# Reshaping a minibinder for a MarR family regulator

The target was a MarR family transcriptional regulator from Bacillales.

Target sequence: MTNHHSAKSPAIDVIHALIKTSHYIQREFDAQLTNHDMPFQLSGPRLRVLLAVSEEGEIRMSELASKLGVKARTVTDFVDALEKDQLLVRLPDPKDRRATLIQLTEMAQVQIQKVHCLQEEAAEALLTNLSEEQRNELIELLGNLANYQNVPCSFEE

Starting binder: SSSSRFSSFELSTSMMLLFKFNRKLYERLVANGGSPELIEWLRDFLSPWKDELSDPFNRAFFDDMPDDFQ

Predicted complex (target, then binder):
Amino acid sequence: MTNHHSAKSPAIDVIHALIKTSHYIQREFDAQLTNHDMPFQLSGPRLRVLLAVSEEGEIRMSELASKLGVKARTVTDFVDALEKDQLLVRLPDPKDRRATLIQLTEMAQVQIQKVHCLQEEAAEALLTNLSEEQRNELIELLGNLANYQNVPCSFEE
Amino acid sequence: SSSSRFSSFELSTSMMLLFKFNRKLYERLVANGGSPELIEWLRDFLSPWKDELSDPFNRAFFDDMPDDFQ
């Protein structure tokens, strides 16, 4: 294999391919949610707020603002809007009467589970032409570029 | 608990950051006369956000969201 170092594609072409592929993947995930009558898009801010609450189970208003990286007034406006749409509920914090706990409604919990299922389906569809071995090789190659292959589960915070 | 490296929230965060990056890239390519093929591809990617940014919820979120997580 004397041709290993005389690559057929210039390095810049590999970078272009990666960028184009990432954009294609994003559009496919967004299309999946749009095509299944979801009230929000995967890339939409509403979904991001709901996913943050879902991940915590319940969360204080101040903690939600911190998790989203937005100001306290902004998160209050978000919670107001989502509560009006029956996707979130406010509850008094039994340990701190000045604090408000935020939870998903049952309806929002169902929608978030549907998002998880749709994400899994979209991922399988996008990778259908890659064998299991090729998927493993791809993860390894991407990890060599970005060094995230060995990130522990606690990184999910 | 060790099977997946990324939560759905992290995926959503990454996609939002990539959208903001792509918008900046598009603006720079148009201003500097970049590849017409890449400009057109980015325009198609960004076009649904016209409708999304008409929504006050979405505008407030993007106005307040940092460009990266510093």

Every structure and binding outcome here was computed by a model, and none was measured in an experiment.

## The binder's helices and their target partners

We began with two binder mutations, N to D at position 22 and L to K at position 42. N22, in the first helix, hydrogen-bonded to the target's H23, which binder L42 only grazed from the second. The predicted verdict was an equivalent binder, so the start remained the baseline. Both new residues just brushed H23, suggesting that the hydrogen bond was dispensable.

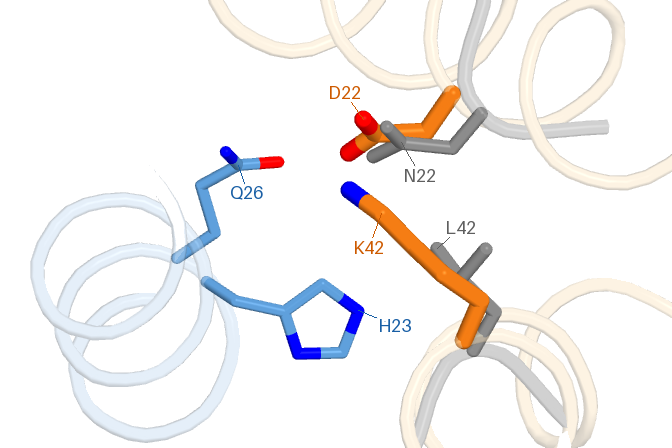
N to D at position 22 and L to K at position 42, with old side chains gray, new ones orange, and target H23 and Q26 blue. Only one of the repeated predictions is pictured each time, with dashes for its possible hydrogen bonds; the text goes by what most predictions agree on, which may be fewer bonds.

Next came E to M at position 10 and L to Y at position 18, both in the first helix. E10 had grazed target F155, and L18 had rested on target Q26. According to the prediction, the pair made the binder worse at holding the target. No reliable pose emerged, so contacts could not tell us why.

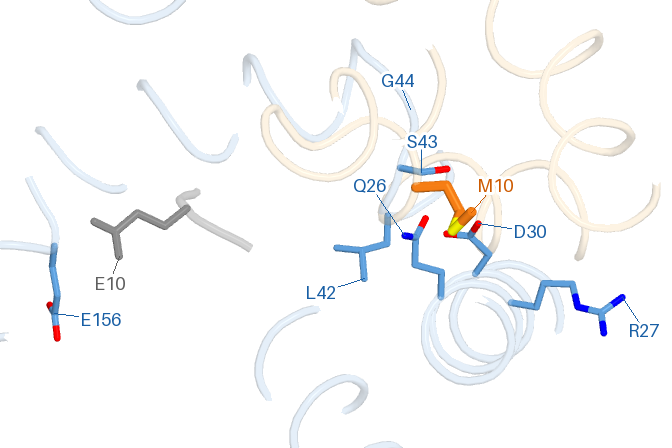
E to M at position 10, overlaid on the earlier pose, with target residues including Q26, S43 and E156.

Then we had P to A at position 48 and F to I at position 57. P48 had no lasting target contact, while F57, in the third helix, leaned on target F78. This sequence was predicted to bind more tightly and became the baseline. I57 reached target D77 as well as F78. A48 made no steady contact, but removing a proline may have steadied the second helix, so either mutation could have helped.

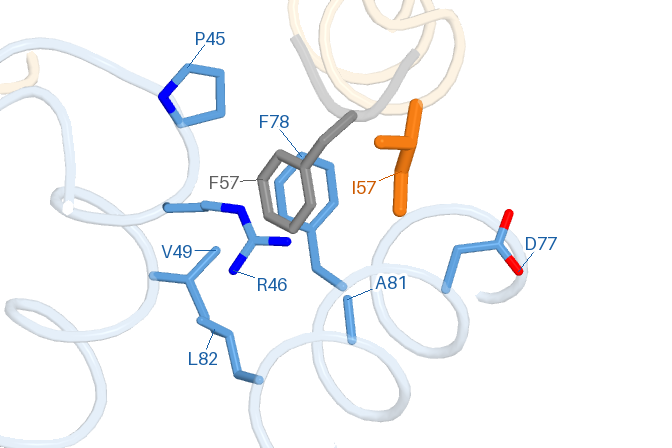
F to I at position 57, with target residues including D77 and F78.

Back in the first helix came L to M at position 18 and F to R at position 19. L18 now only skimmed target H23 and Q26, and F19 had no steady partner. The predicted verdict was a greatly improved binder, and both mutations were carried forward. M18 lightly touched target S22 and Q26, R19 lightly touched Q26 and G44, and binder M16 settled against G44. Such faint contacts hardly explained so large a gain.

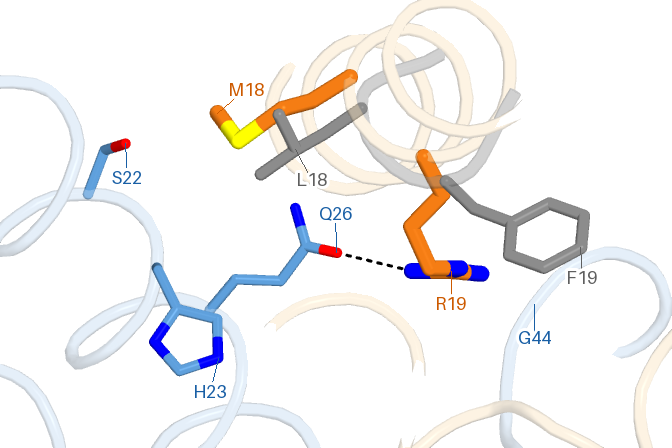
L to M at position 18 and F to R at position 19, with target S22, H23, Q26 and G44.

The following design paired R to E at position 5 with F to M at position 45. R5, in the opening loop, had brushed target C153 and F155, while F45, in the second helix, lay against target H23 and Q26. According to the prediction, this made the binder far worse at holding the target. E5 had no stable contact, and M45 kept only H23. The lost aromatic surface, the reversed charge or both may have been responsible.

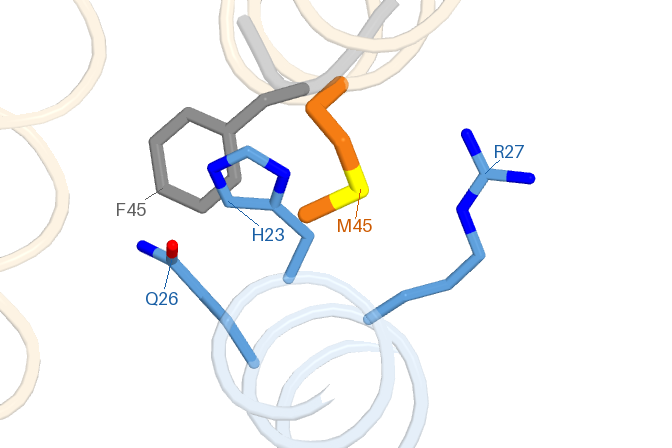
F to M at position 45, with target H23, Q26 and R27.

We turned to S to N at position 1 and D to I at position 64. S1 had no steady partner. D64, in the third helix, sat against target V70 and K71, hydrogen-bonding to the K71 backbone and T74. The resulting sequence bound far more loosely in the model. Neither new residue held a contact, and the pose shifted, plausibly because an isoleucine side chain cannot make those anchoring bonds.

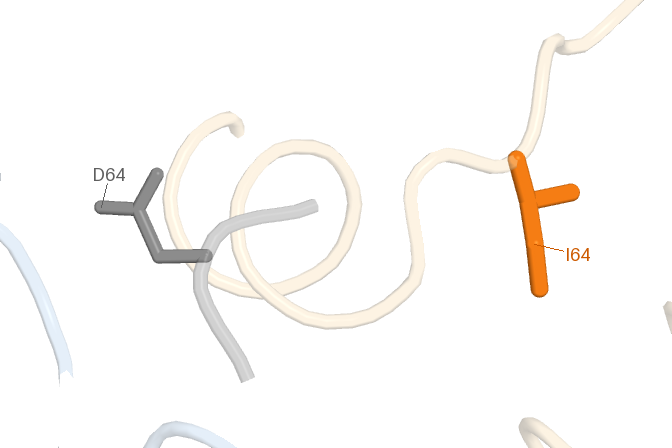
D to I at position 64, with the old binder overlaid on the new pose and no target residue near enough to draw.

## The opening loop and first helix

Here we met R to F at position 5 and M to L at position 18. R5 had been lightly touching target C153 and F155, and M18 target S22 and Q26. The computed verdict was a severely impaired binder. F5 found no partner and L18 pressed on Q26, while binder W41 and F45 lost target K20 and H23, respectively. Those losses hinted that the second helix had become less well seated.

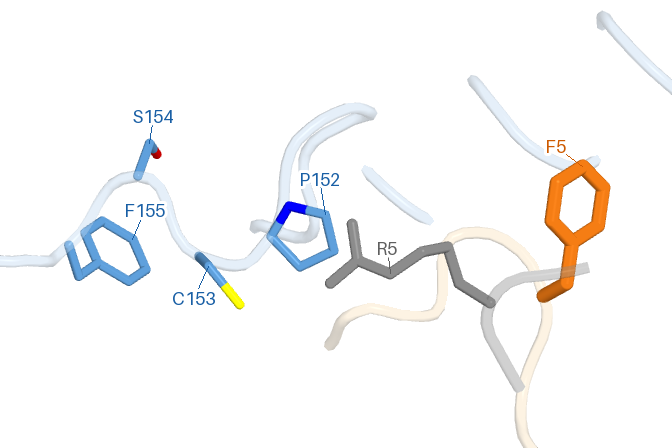
R to F at position 5, with target P152, C153, S154 and F155.

Another design combined S to H at position 8 with R to W at position 19. S8 had touched target L51 and hydrogen-bonded to H116 and Q119, while R19 skimmed target Q26 and G44. By the prediction, the binder became much worse at holding the target. H8 still touched L51 and H116 but bonded only to Q119, and W19 grazed Q26. Losing the flexible, charged arginine might have mattered, though its effect was not isolated.

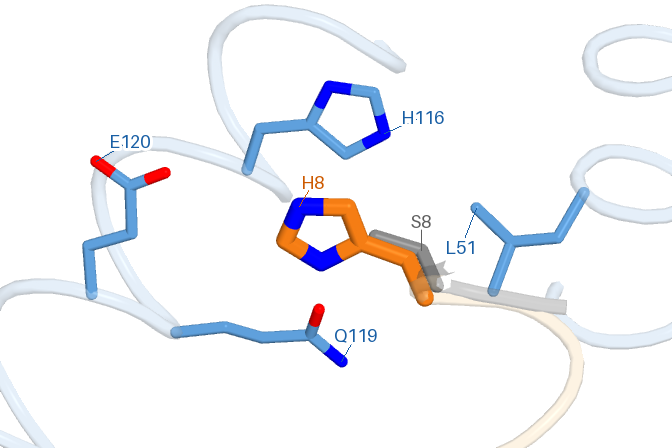
S to H at position 8, with target L51, H116, Q119 and E120.

What about L to S at position 11 with R to K at position 19? L11 had rested on target F29, with R19 at the fringe of target Q26 and G44. This sequence was expected to bind far more loosely. K19 hydrogen-bonded to the backbone of target S43, but S11 lost F29, and binder F45 left target H23 and Q26. Keeping the positive charge was evidently not enough, perhaps because hydrophobic packing was lost too.

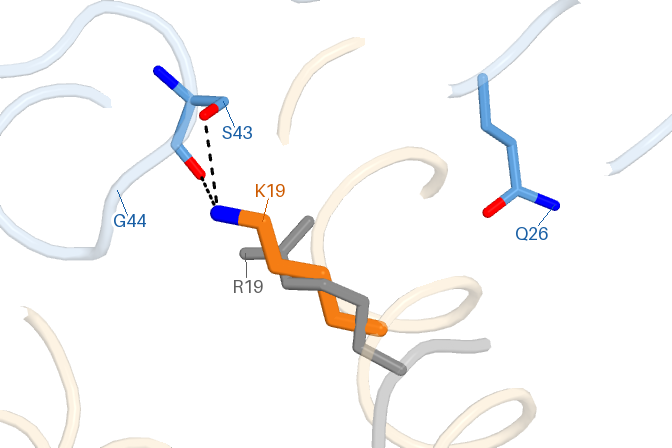
R to K at position 19, with target Q26, S43 and G44.

## The target's P45 region and the binder's loops

We moved to W to Y at position 49 and F to M at position 61. W49 had covered target Q26, R27 and D30, hydrogen-bonding to D30. F61 had nestled among target P45, R48, V49, L68, V70, T74 and F78. The modelled verdict was an improved binder, which became the baseline.

Y49 kept R27 and the D30 bond, and M61 kept P45, L68 and F78. Binder E52 gained packing against target P45, binder M65 against target R48, and binder N58 bonded to target R46. The smaller side chains may have let their neighbors settle closer, though neither could be credited alone.

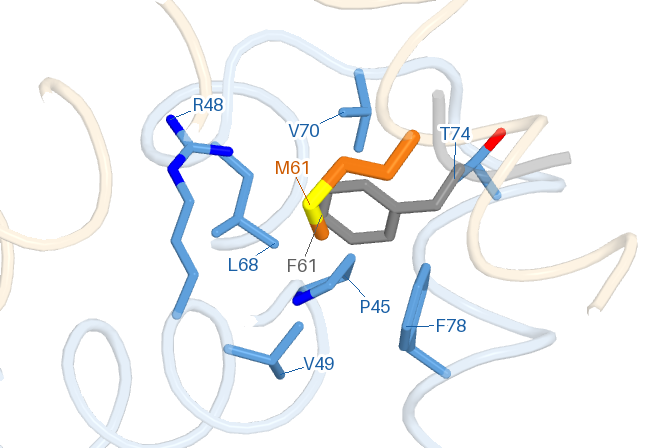
F to M at position 61, with target residues including P45, L68 and F78.

After that came R to H at position 5 and S to L at position 8. R5 by now had no steady contact, while S8 still touched target L51 and bonded to H116 and Q119. According to the prediction, the binder was no better or worse at holding the target, and the baseline stood. H5 stayed free, and L8 lay against target L51, V115, H116 and Q119. Nonpolar packing may have compensated for the lost hydrogen bonds.

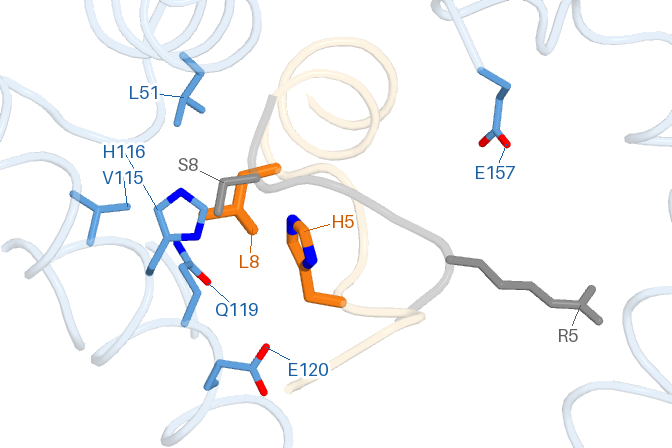
S to L at position 8 and R to H at position 5, with target residues including L51, V115, H116 and Q119.

The next pair was E to S at position 52 and F to Y at position 69. E52 had leaned on target P45, while F69, in the tail, had no regular partner. The sequence containing them was computed to bind more loosely. S52 only grazed target S43 and P45, Y69 stayed free, and binder S8 lost its bond to target Q119. Serine was perhaps too short to pack well against P45.

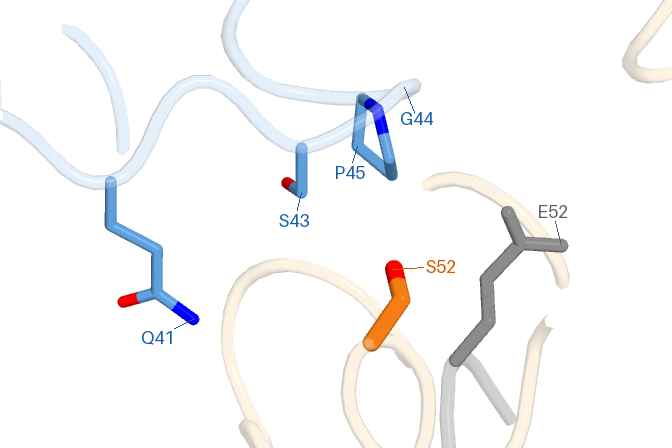
E to S at position 52, with target Q41, S43, G44 and P45.

Two loop mutations followed, F to Y at position 6 and S to A at position 35, where neither old residue consistently met the target. The verdict from the model was an equivalent binder, and neither was kept. The replacements made no lasting contact either, which probably explained the indifference.

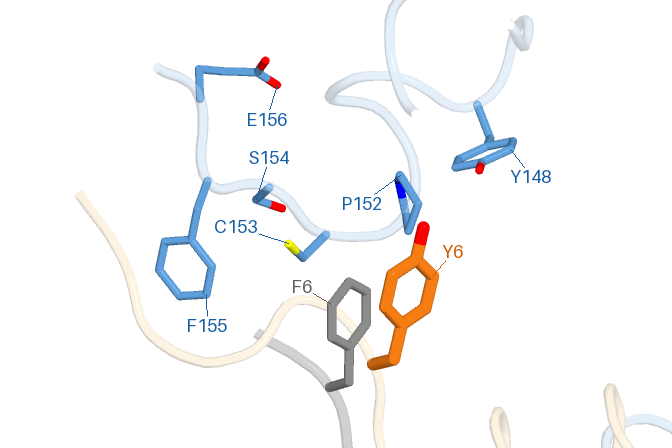
F to Y at position 6, with target residues including Y148 and F155.

We stayed in the loops for R to K at position 5 and S to N at position 35, again replacing residues without steady partners. The prediction left the binder's hold about the same, and the baseline was unchanged. Binder M16 picked up target G44, but K5 and N35 remained unengaged, as might be expected of mild changes outside the interface.

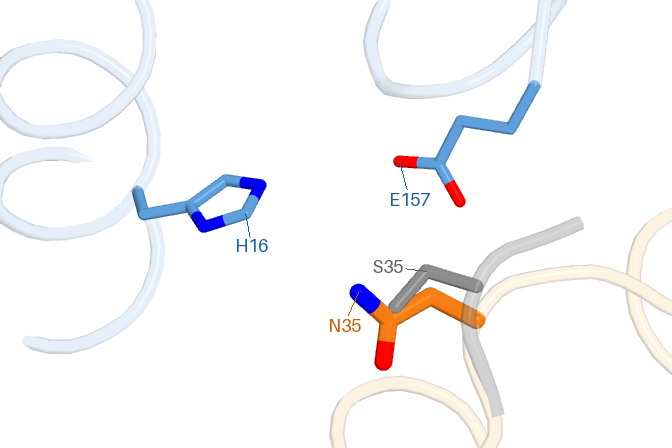
S to N at position 35, with target H16 and E157.

## The surfaces around target L68, F78 and R27

Now we had F to M at position 9 and I to L at position 57. F9 had sat among target R48, L51, A52, K67 and L68, and I57 against target D77 and F78. This sequence was predicted to bind more loosely. Both replacements kept those partners, and M9 added target E55, but binder S12 lost R48 and binder M61 lost L68. Side-chain shape seemed to matter beyond simply reaching the same neighbors.

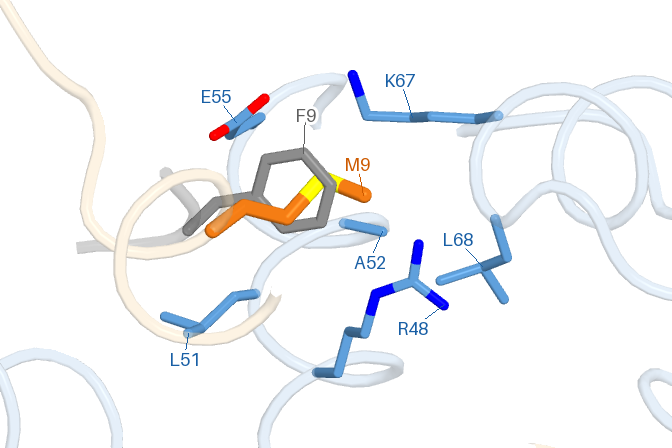
F to M at position 9, with target R48, L51, A52, E55, K67 and L68.

Then came A to E at position 48 and M to Q at position 65. Binder A48 had come to rest on target R27, and M65 on target R48. The predicted verdict was a badly impaired binder. E48 formed a salt bridge with R27, while Q65 merely brushed target G69. The new charge pair apparently could not offset the lost methionine packing, or carried a cost of its own.

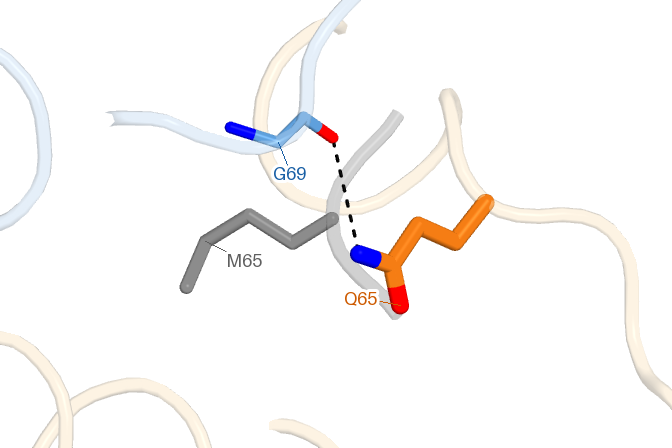
M to Q at position 65 beside target G69, with the old binder overlaid on the new pose.

Another design carried E to Q at position 10 and I to E at position 57. E10 had skimmed target C153, and I57 had contacted target D77 and F78. According to the model, the binder became worse at holding the target. Q10 had no stable partner. E57 kept F78 and formed a salt bridge with target R46, but binder D55 and N58 lost their bonds to that arginine, suggesting competition for it.

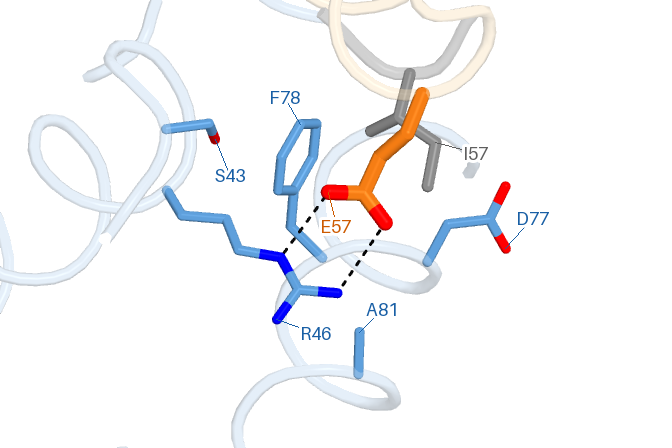
I to E at position 57, with target residues including R46, D77 and F78.

In the second helix we had L to N at position 38 and Y to L at position 49. L38 had no steady target contact, whereas Y49 lay on target R27 and hydrogen-bonded to D30. The sequence with both bound more loosely in the prediction. Neither new residue engaged the target, and binder M15 lost target Q26. Leucine probably lacked the reach and hydrogen-bond donor that D30 called for, although N38 might also have unsettled the helix.

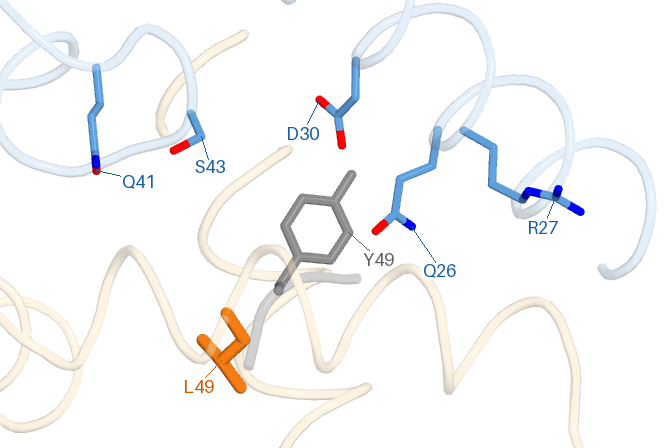
Y to L at position 49, with target residues including Q26, R27 and D30.

In the third helix came M to V at position 61 and D to F at position 64. M61 had touched target P45, L68 and F78, while D64 met target V70 and bonded to the K71 backbone and T74. The computed verdict was a greatly impaired binder. V61 lost L68, F64 found no steady partner, and the pose moved. As with isoleucine at position 64, losing aspartate's hydrogen bonds was a likely cause, though the shorter valine may have contributed.

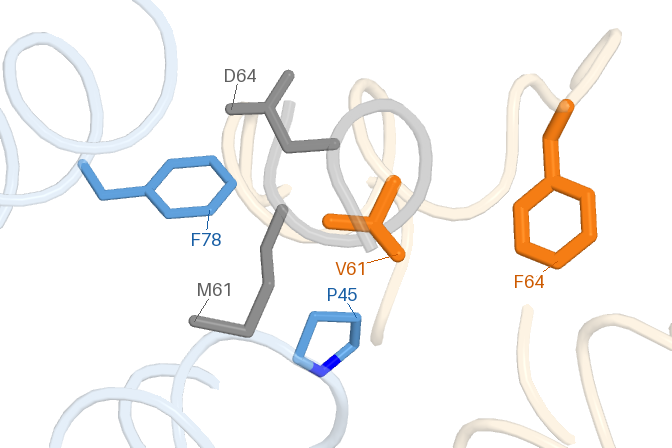
M to V at position 61 and D to F at position 64, with target P45 and F78 and the old binder overlaid on the new pose.

## The whole interface

The best design was the baseline that acquired Y49 and M61, while also carrying M18, R19, A48 and I57. It ranked far above the start in predicted binding, with a confidently modelled interface.

Final binder: SSSSRFSSFELSTSMMLMRKFNRKLYERLVANGGSPELIEWLRDFLSAYKDELSDPINRAMFDDMPDDFQ

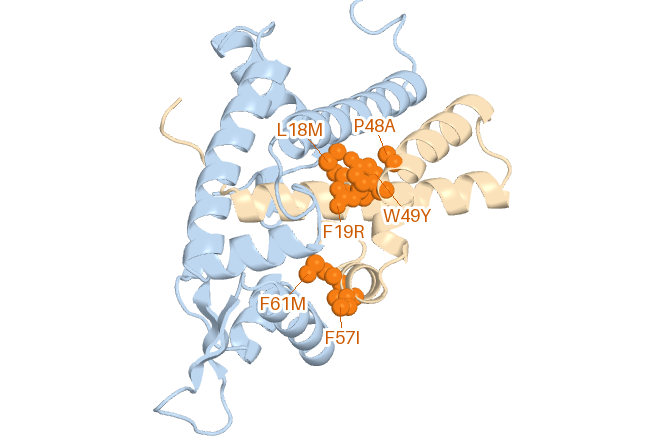
The final complex, with the target pale blue, the binder pale orange, and side chains that differ from the start as orange spheres.

So what did this target want? Mutations always came in pairs, so preferences at single positions were inferences. In the binder's first helix, the predictions favored aromatic F9 against target L51 and L68, hydrophobic L11 on target F29, and the long, flexible pair M18 and R19 near target S22 and Q26. Position 8 accepted either a hydrogen-bonding serine or a nonpolar leucine.

In the second helix, they favored aromatic F45 on target H23 and Q26, small A48 by target R27, Y49 bonding to target D30, and E52 reaching target P45. In and just beyond the third, they favored hydrophobic I57 and M61 around target F78, M65 on target R48, and D64 bonding to the target's K71 backbone and T74.

Binder loop positions 5, 6 and 35 tolerated mild changes. The predictions argued against hydrophobic residues at position 64, against replacing M18 or R19, and against trading packing at positions 11, 57 or 65 for polar groups, even when the design gained a salt bridge.